# An antibody Fv against the UPF0201 protein COT21_03035

A helical glutamine stood out at the chosen site on the target, the UPF0201 protein COT21_03035 from an unclassified Candidatus Hadarchaeia. The starting antibody Fv approached it from two heavy-chain loops at once. All structures and effects on binding described here were computed from modelled complexes, and none was measured.

Target sequence: MFDRWQDLKLRVEAEVRATEDKTKVEAAIKKIFPTLQLNFTDNYLVGESTDTGALDRLHQLLRLQGILDSARKVMRASRRENLIQFMLNKQVAAVSKVSFTDGESPLGPIVVAIEASDIERLIDYLAPRTREGKPIEEIRY

Starting design: VH: QVQLVQSGAEVKKPGSSVKVSCKASGGNFSIDTISWVRQAPGQGLEWMGGIVPYFGATNYAQKFQGRVTITADESTSTAYMELSSLRSEDTAVYYCARVPALSNHNAMDYWGRGTLVTVSS VL: DIQMTQSPSTLSASVGDRVTITCRASEGIKDYLAWYQQKPGKAPKLLIYKATSLWSGVPSRFSGSRSGTEFTLTISSLQPDDFATYYCQQGRSSPYTFGGGTKVEIK

Here is the predicted structure of the unmutated complex.
């Protein structure tokens, strides 16, 4: 399998609050990033990956939920050079759904950071422009 | 449709405890937030705390920290609020209310009818 | 804790009047403000969330606005059903504090 994103860096993290069940927070993250290895330090679950397959479930969920336009808006608004950073609702992730948040949910967010040398192409891969809710152009490997 | 059904009114003596129940239906009980708000006679609304049942995550207003315990039973879709060391100032209507996880806001869209707790000697 | 200062505490008005109720947060809360209506002996009802969004089934005569840390609930033409007490609540950070309330009474 070709690795079209050889310079990809994915970081995912979420706080585990004192009253939260750590295994439930880990399970919620893995609903969106199932291949990610998570380590617990300083009250945070943190996972990193350079594997292009680590984004496969996120890619699928954005299409199944029909939220490509809002995802694209969030990702483009967050861009700083070769980096995008966005936040997902932790509670909704537990039921395998993606919902973007500004971090003000009761349990805090899942923070997702993605770095790639061609970040615009990465955004077009995850959240392409749409017409009538469907991608105008899908990037394939 | 979301409904929240609360336990009945209670009369308590100072120094005792009360446990109010809130049975939810029609929503996503496990991932929604169940919050507790009280209102003393002739007074405003006061947020006490809340729980997200699936995560076991609780949060309490500092004023009630140490006296309030909020729990949930996912098998019965029921949240509980227990307030200990009761004083006459704790006489109030106690409401449960839901904050939906999906909407990404902290507004309480559905409320129980309230449970009157009277603390008197 | 974030204090919510609500004014006026009591407001006398007639049917058909334009009514404004103000709530000021002690610090930035973005648009995480809700408005509730409460009638005697009843639970509060959500009117507006996210400062300006009308909750399902709420009449369009209700509207919310924000200017910095100041938030306003407006009833464009008061109806008999609107005589009640109104509360704001911030949803930015725990504890999610309420304003002191505004009782809207018949003049």

Numbering runs sequentially along each chain rather than following an antibody scheme, and residues without a VH or VL label belong to the target. The glutamine, Gln91, lay in a helical patch with Lys24, Val25, Ala28, Lys90, Val92, Ala94 and Val95. The site also took in loop residues, including Thr19 to Asp21, Asn89, Asp102, Glu104, Pro106 and Leu107. Each round tested one swap against the best design so far, called the template.

## 1. VH Phe55Ser

The swap VH Phe55Ser produced a large predicted loss, and the starting design remained the template. In CDR-H2, the phenylalanine had nestled among Lys24, Val25, Ala28, Lys90, Gln91, Ala94 and Leu107, while its backbone hydrogen-bonded to that of Asp21. With serine, the Fv could not be placed reliably. A small hydroxyl side chain probably left this largely nonpolar pocket unfilled.

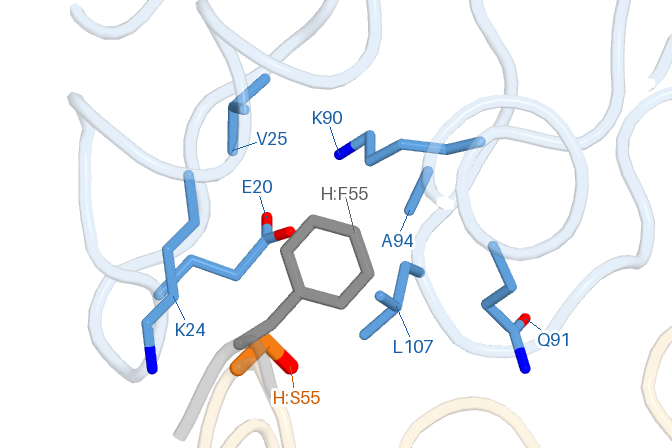
VH Phe55Ser is shown near Lys24, Val25, Gln91 and Leu107, with the old side chain gray, the new one orange and target residues blue. The close-ups each come from a single predicted structure, whose polar contacts are dashed; the text counts only contacts that most of the models share.

## 2. VH Leu102Arg

VH Leu102Arg was predicted to be very harmful and was discarded. The CDR-H3 leucine had rested against Val92, whereas the arginine variant had no dependable binding mode. A long, positively charged side chain may have been unwelcome so near Lys97.

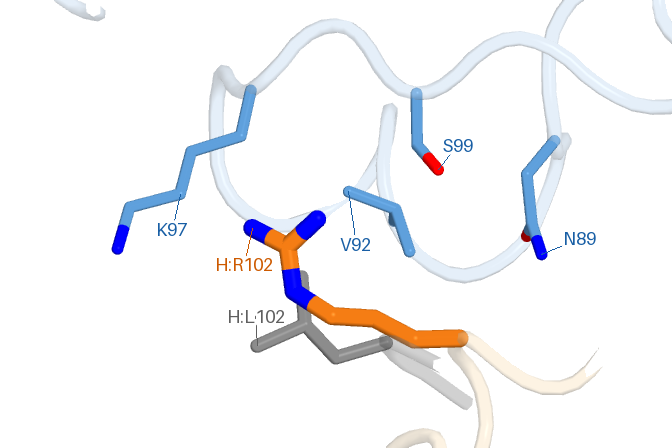
VH Leu102Arg is shown with target Asn89, Val92, Lys97 and Ser99.

## 3. VH Phe55Val

A large predicted loss followed VH Phe55Val, so the template was unchanged. The ring's contacts across the pocket again gave way to an uncertain placement. Hydrophobicity alone seemed insufficient, since short, branched valine could hardly reach as far as phenylalanine.

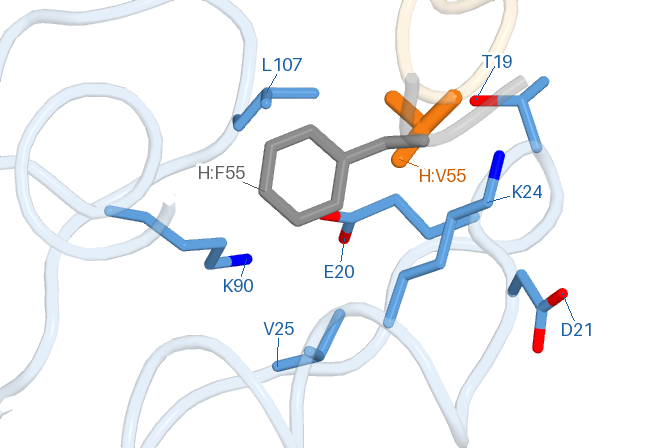
VH Phe55Val is shown with target Asp21, Lys24, Val25, Lys90 and Leu107.

## 4. VL Tyr96Trp

VL Tyr96Trp brought a predicted gain and entered the template. The CDR-L3 tyrosine had only grazed Pro106, but tryptophan lay firmly against it. Proline rings stack well on aromatic faces, and the broader indole probably closed a gap that tyrosine had left.

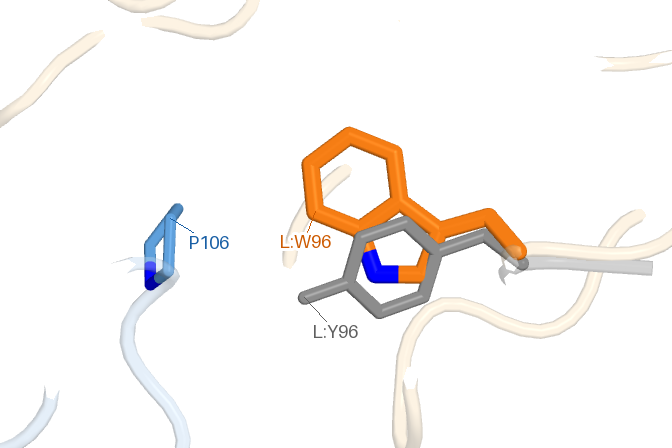
VL Tyr96Trp is shown beside target Pro106.

## 5. VL Tyr32Phe

VL Tyr32Phe was predicted to be harmless but offered no advantage, and tyrosine stayed. This CDR-L1 residue had hydrogen-bonded to the target's Asp102 and leaned on both it and Glu104. Phenylalanine kept only the Glu104 contact. The hydroxyl's bond thus appeared to add little, perhaps because water could satisfy the carboxylate equally well.

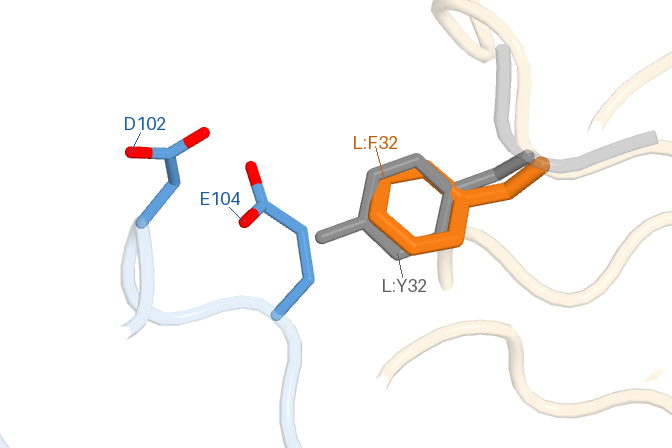
VL Tyr32Phe is shown with target Asp102 and Glu104.

## 6. VH Phe55Arg

With VH Phe55Arg came a large predicted loss, and the swap was rejected. No trustworthy arrangement replaced the phenylalanine's fit in the pocket. Arginine had ample length, but it would presumably have buried a positive charge between Lys24 and Lys90.

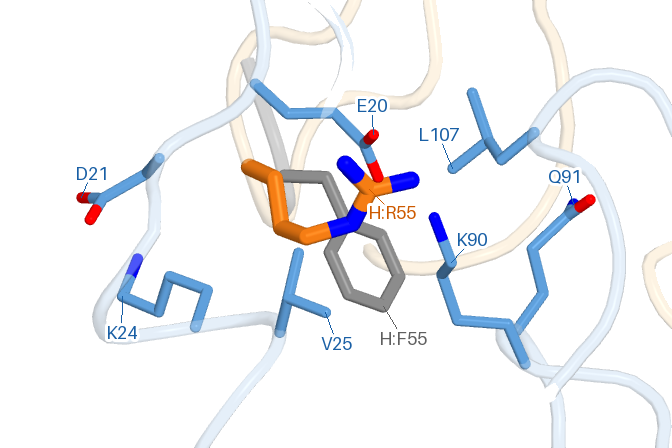
VH Phe55Arg, laid onto the earlier design's pose, is shown with target Lys24, Val25, Lys90, Gln91 and Leu107.

## 7. VH Ala101Gly

VH Ala101Gly was predicted to be severely harmful and was not kept. Both residues made the same backbone hydrogen bond from CDR-H3 to Asn89, so the contacts did not explain the result. Glycine may have made the loop too flexible to hold its shape.

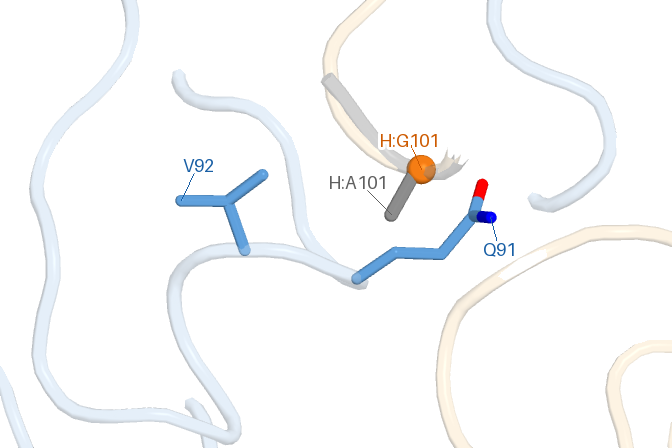
VH Ala101Gly is shown near target Gln91 and Val92.

## 8. VH Val52Gln

For VH Val52Gln the outcome was a predicted loss, leaving valine in the template. Either side chain at this CDR-H2 position touched Gln91 and Leu107. With the partners unchanged, the cause was uncertain, although a polar amide that gained no hydrogen bond to the target plausibly suited the leucine's surface less well.

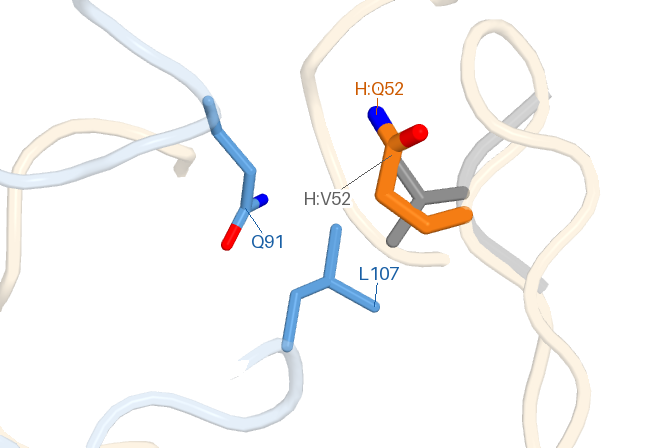
VH Val52Gln is shown with target Gln91 and Leu107.

## 9. VH Ile31Asn

VH Ile31Asn led to a large predicted loss and was dropped. From CDR-H1, isoleucine had covered Gln91 and Val95 and formed a backbone hydrogen bond to Gln91. The asparagine variant lacked a credible docked position. Because the two residues are similar in size, polarity was the likelier problem.

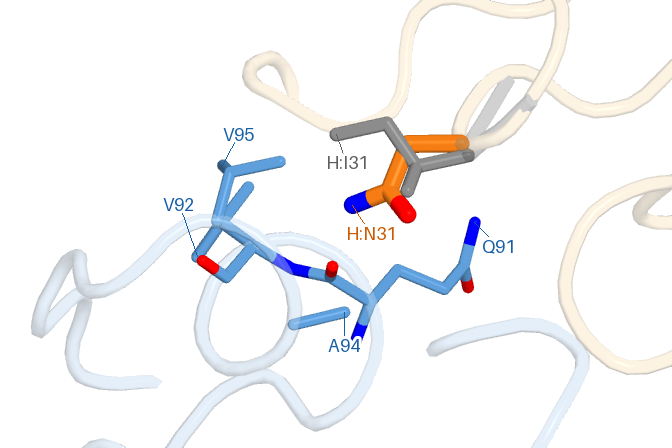
VH Ile31Asn, laid onto the earlier design's pose, is shown with target Gln91, Val92, Ala94 and Val95.

## 10. VH Leu102Asp

VH Leu102Asp was predicted to be helpful, and it joined VL Trp96 in the template. Leucine had by now been only brushing Val92 and Ser99, and aspartate made similarly faint contact with these and Asn89. Nearby, VH Asn104 gained a hydrogen bond to the backbone of Phe100. That bond may have contributed, as may a negative charge near Lys97, which would also fit the result with arginine. No salt bridge to Lys97 appeared in this model, however.

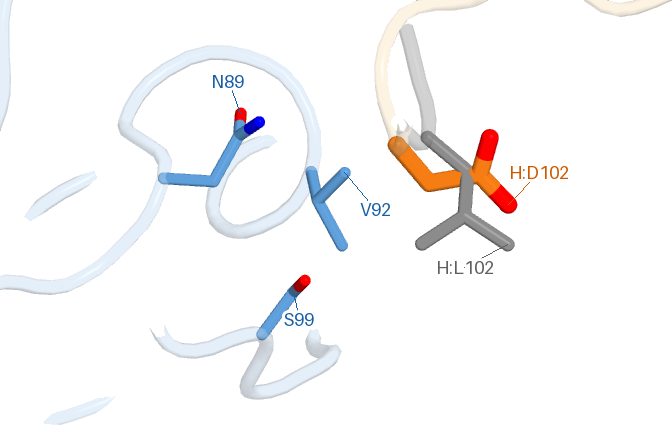
VH Leu102Asp is shown with target Asn89, Val92 and Ser99.

## 11. VL Arg92Lys

A predicted gain accompanied VL Arg92Lys, which was carried forward. In CDR-L3, lysine preserved the arginine's close contact and salt bridge with Glu104. VL Lys30 recovered a salt bridge to the same glutamate, seen earlier in the starting design, while VH Asn104 lost its bond to Phe100. The slimmer lysine may have let both positive groups share the acidic loop.

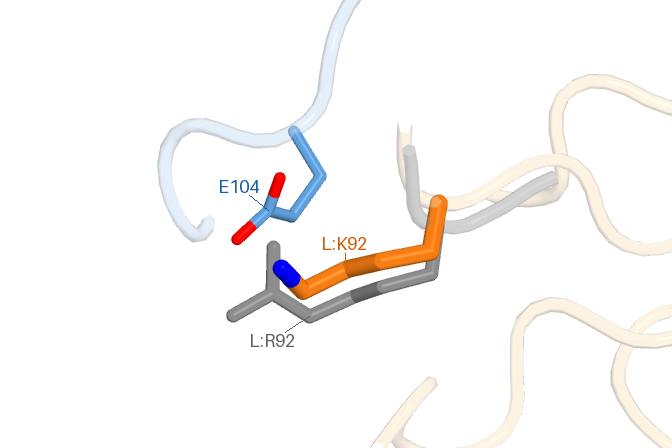
VL Arg92Lys is shown beside target Glu104.

## 12. VH Phe55Met

VH Phe55Met was predicted to be harmful, though less so than the earlier swaps at this position, and phenylalanine was retained. Methionine kept the backbone bond to Asp21 and still met Lys24, Val25, Lys90 and Leu107, but it lost Ala28, Gln91 and Ala94. A long, nonpolar chain apparently filled part of the space occupied by the ring.

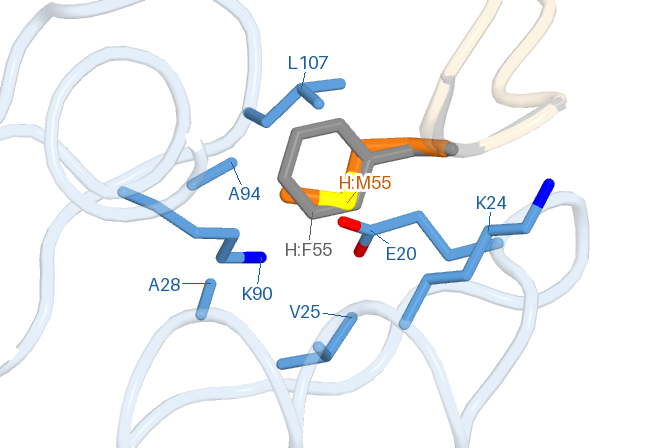
VH Phe55Met is shown with target Lys24, Val25, Ala28, Lys90, Ala94 and Leu107.

## 13. VH Ile31Val

VH Ile31Val had no clear predicted effect and was not adopted. Valine maintained the backbone bond and side-chain contact with Gln91 but fell short of Val95. Elsewhere, VH Asp102 gained a salt bridge to Lys97, which may have offset that gap. Set beside the asparagine result, this suggested that nonpolar character mattered more here than exact length.

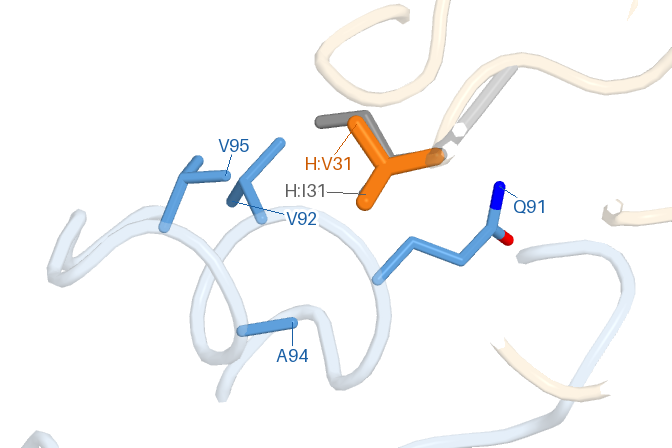
VH Ile31Val is shown with target Gln91, Val92, Ala94 and Val95.

## 14. VH Ala57Gln

The prediction for VH Ala57Gln was neutral, and the template stood. The CDR-H2 alanine had touched Glu20 and Leu107. Glutamine also reached Arg17 and Thr19, hydrogen-bonding to the Thr19 side chain and the backbones of Thr19 and Glu20, while VH Phe55 picked up contact with Glu20. The new bonds perhaps only repaid the cost of dehydrating and immobilizing a flexible side chain.

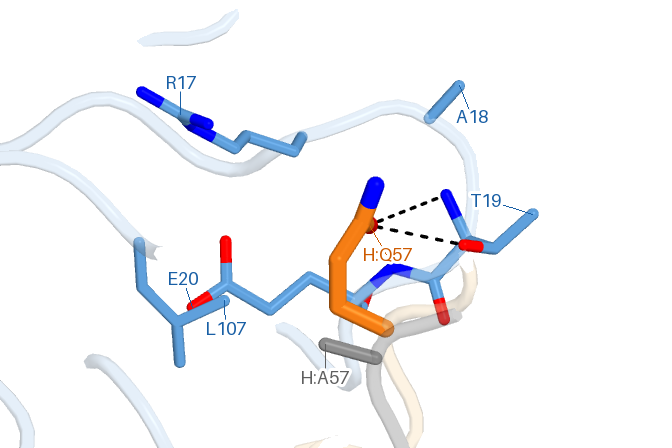
VH Ala57Gln is shown with target Arg17, Thr19, Glu20 and Leu107.

## 15. VH Asn28Val

VH Asn28Val was predicted to be harmless, without any gain, so asparagine remained. It had only skimmed Val95 from CDR-H1, and valine made no persistent contact with the target. The position seemed too peripheral for added hydrophobicity to count.

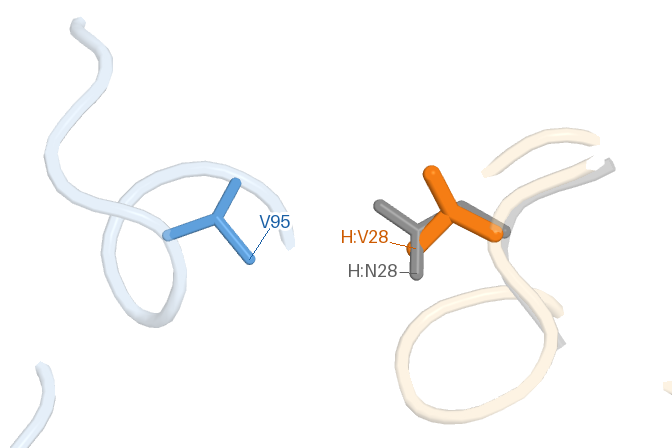
VH Asn28Val is shown near target Val95.

## 16. VH Asp102Ile

VH Asp102Ile gave a large predicted loss, and aspartate was kept. Light contact with Asn89 and Val92 shrank to Val92 alone, and VL Lys30 lost its salt bridge to Glu104. Such small local changes did not readily account for the size of the effect. Still, the ranking of aspartate above leucine, isoleucine and arginine was consistent with a preference for a small acidic residue.

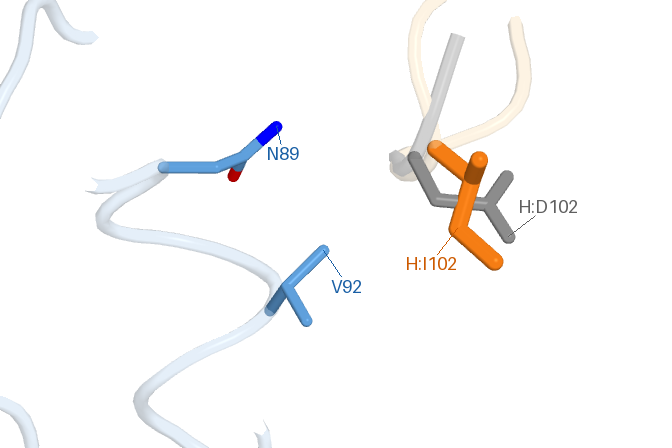
VH Asp102Ile is shown with target Asn89 and Val92.

## The resulting design

The best design was the template established in round 11, carrying VH Leu102Asp + VL Arg92Lys + VL Tyr96Trp. Its interface was modelled with confidence and represented a large predicted gain over the start.

Final design: VH: QVQLVQSGAEVKKPGSSVKVSCKASGGNFSIDTISWVRQAPGQGLEWMGGIVPYFGATNYAQKFQGRVTITADESTSTAYMELSSLRSEDTAVYYCARVPADSNHNAMDYWGRGTLVTVSS VL: DIQMTQSPSTLSASVGDRVTITCRASEGIKDYLAWYQQKPGKAPKLLIYKATSLWSGVPSRFSGSRSGTEFTLTISSLQPDDFATYYCQQGKSSPWTFGGGTKVEIK

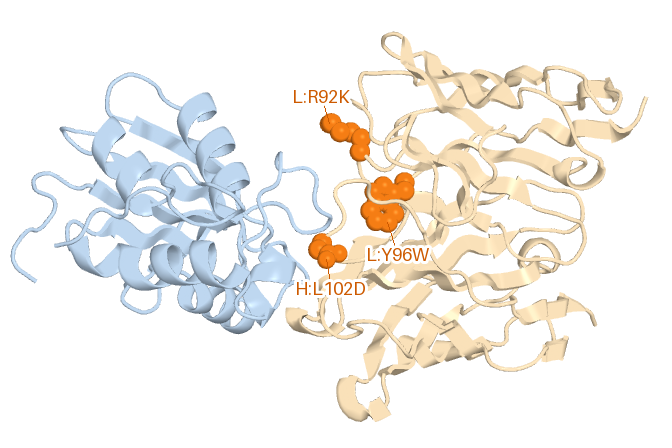
The whole final complex is shown with the target pale blue, the binder pale orange and side chains that differ from the start as orange spheres.

## What the target wanted

At the helical patch, the predictions favored an aromatic ring at VH 55, flanked by compact nonpolar residues: valine at VH 52 and isoleucine or valine at VH 31. In CDR-H3, they favored alanine at VH 101 and aspartate at VH 102. Backbone hydrogen bonds from VH Ile31, VH Tyr54, VH Phe55, VH Thr58 and VH Ala101 completed this side of the modelled interface.

At the target's acidic loop, they favored tryptophan at VL 96 against Pro106 and lysine at VL 92 against Glu104. The untested VL Lys30 and VH Asn106 also engaged this loop, and either tyrosine or phenylalanine served at VL 32.

The predictions argued against small, charged or flexible replacements for VH Phe55, polar amides at VH 31 or VH 52, glycine at VH 101, and basic or bulky nonpolar residues at VH 102. Neither extra hydrogen bonds at VH 57 nor a hydrophobic residue at VH 28 brought a predicted benefit.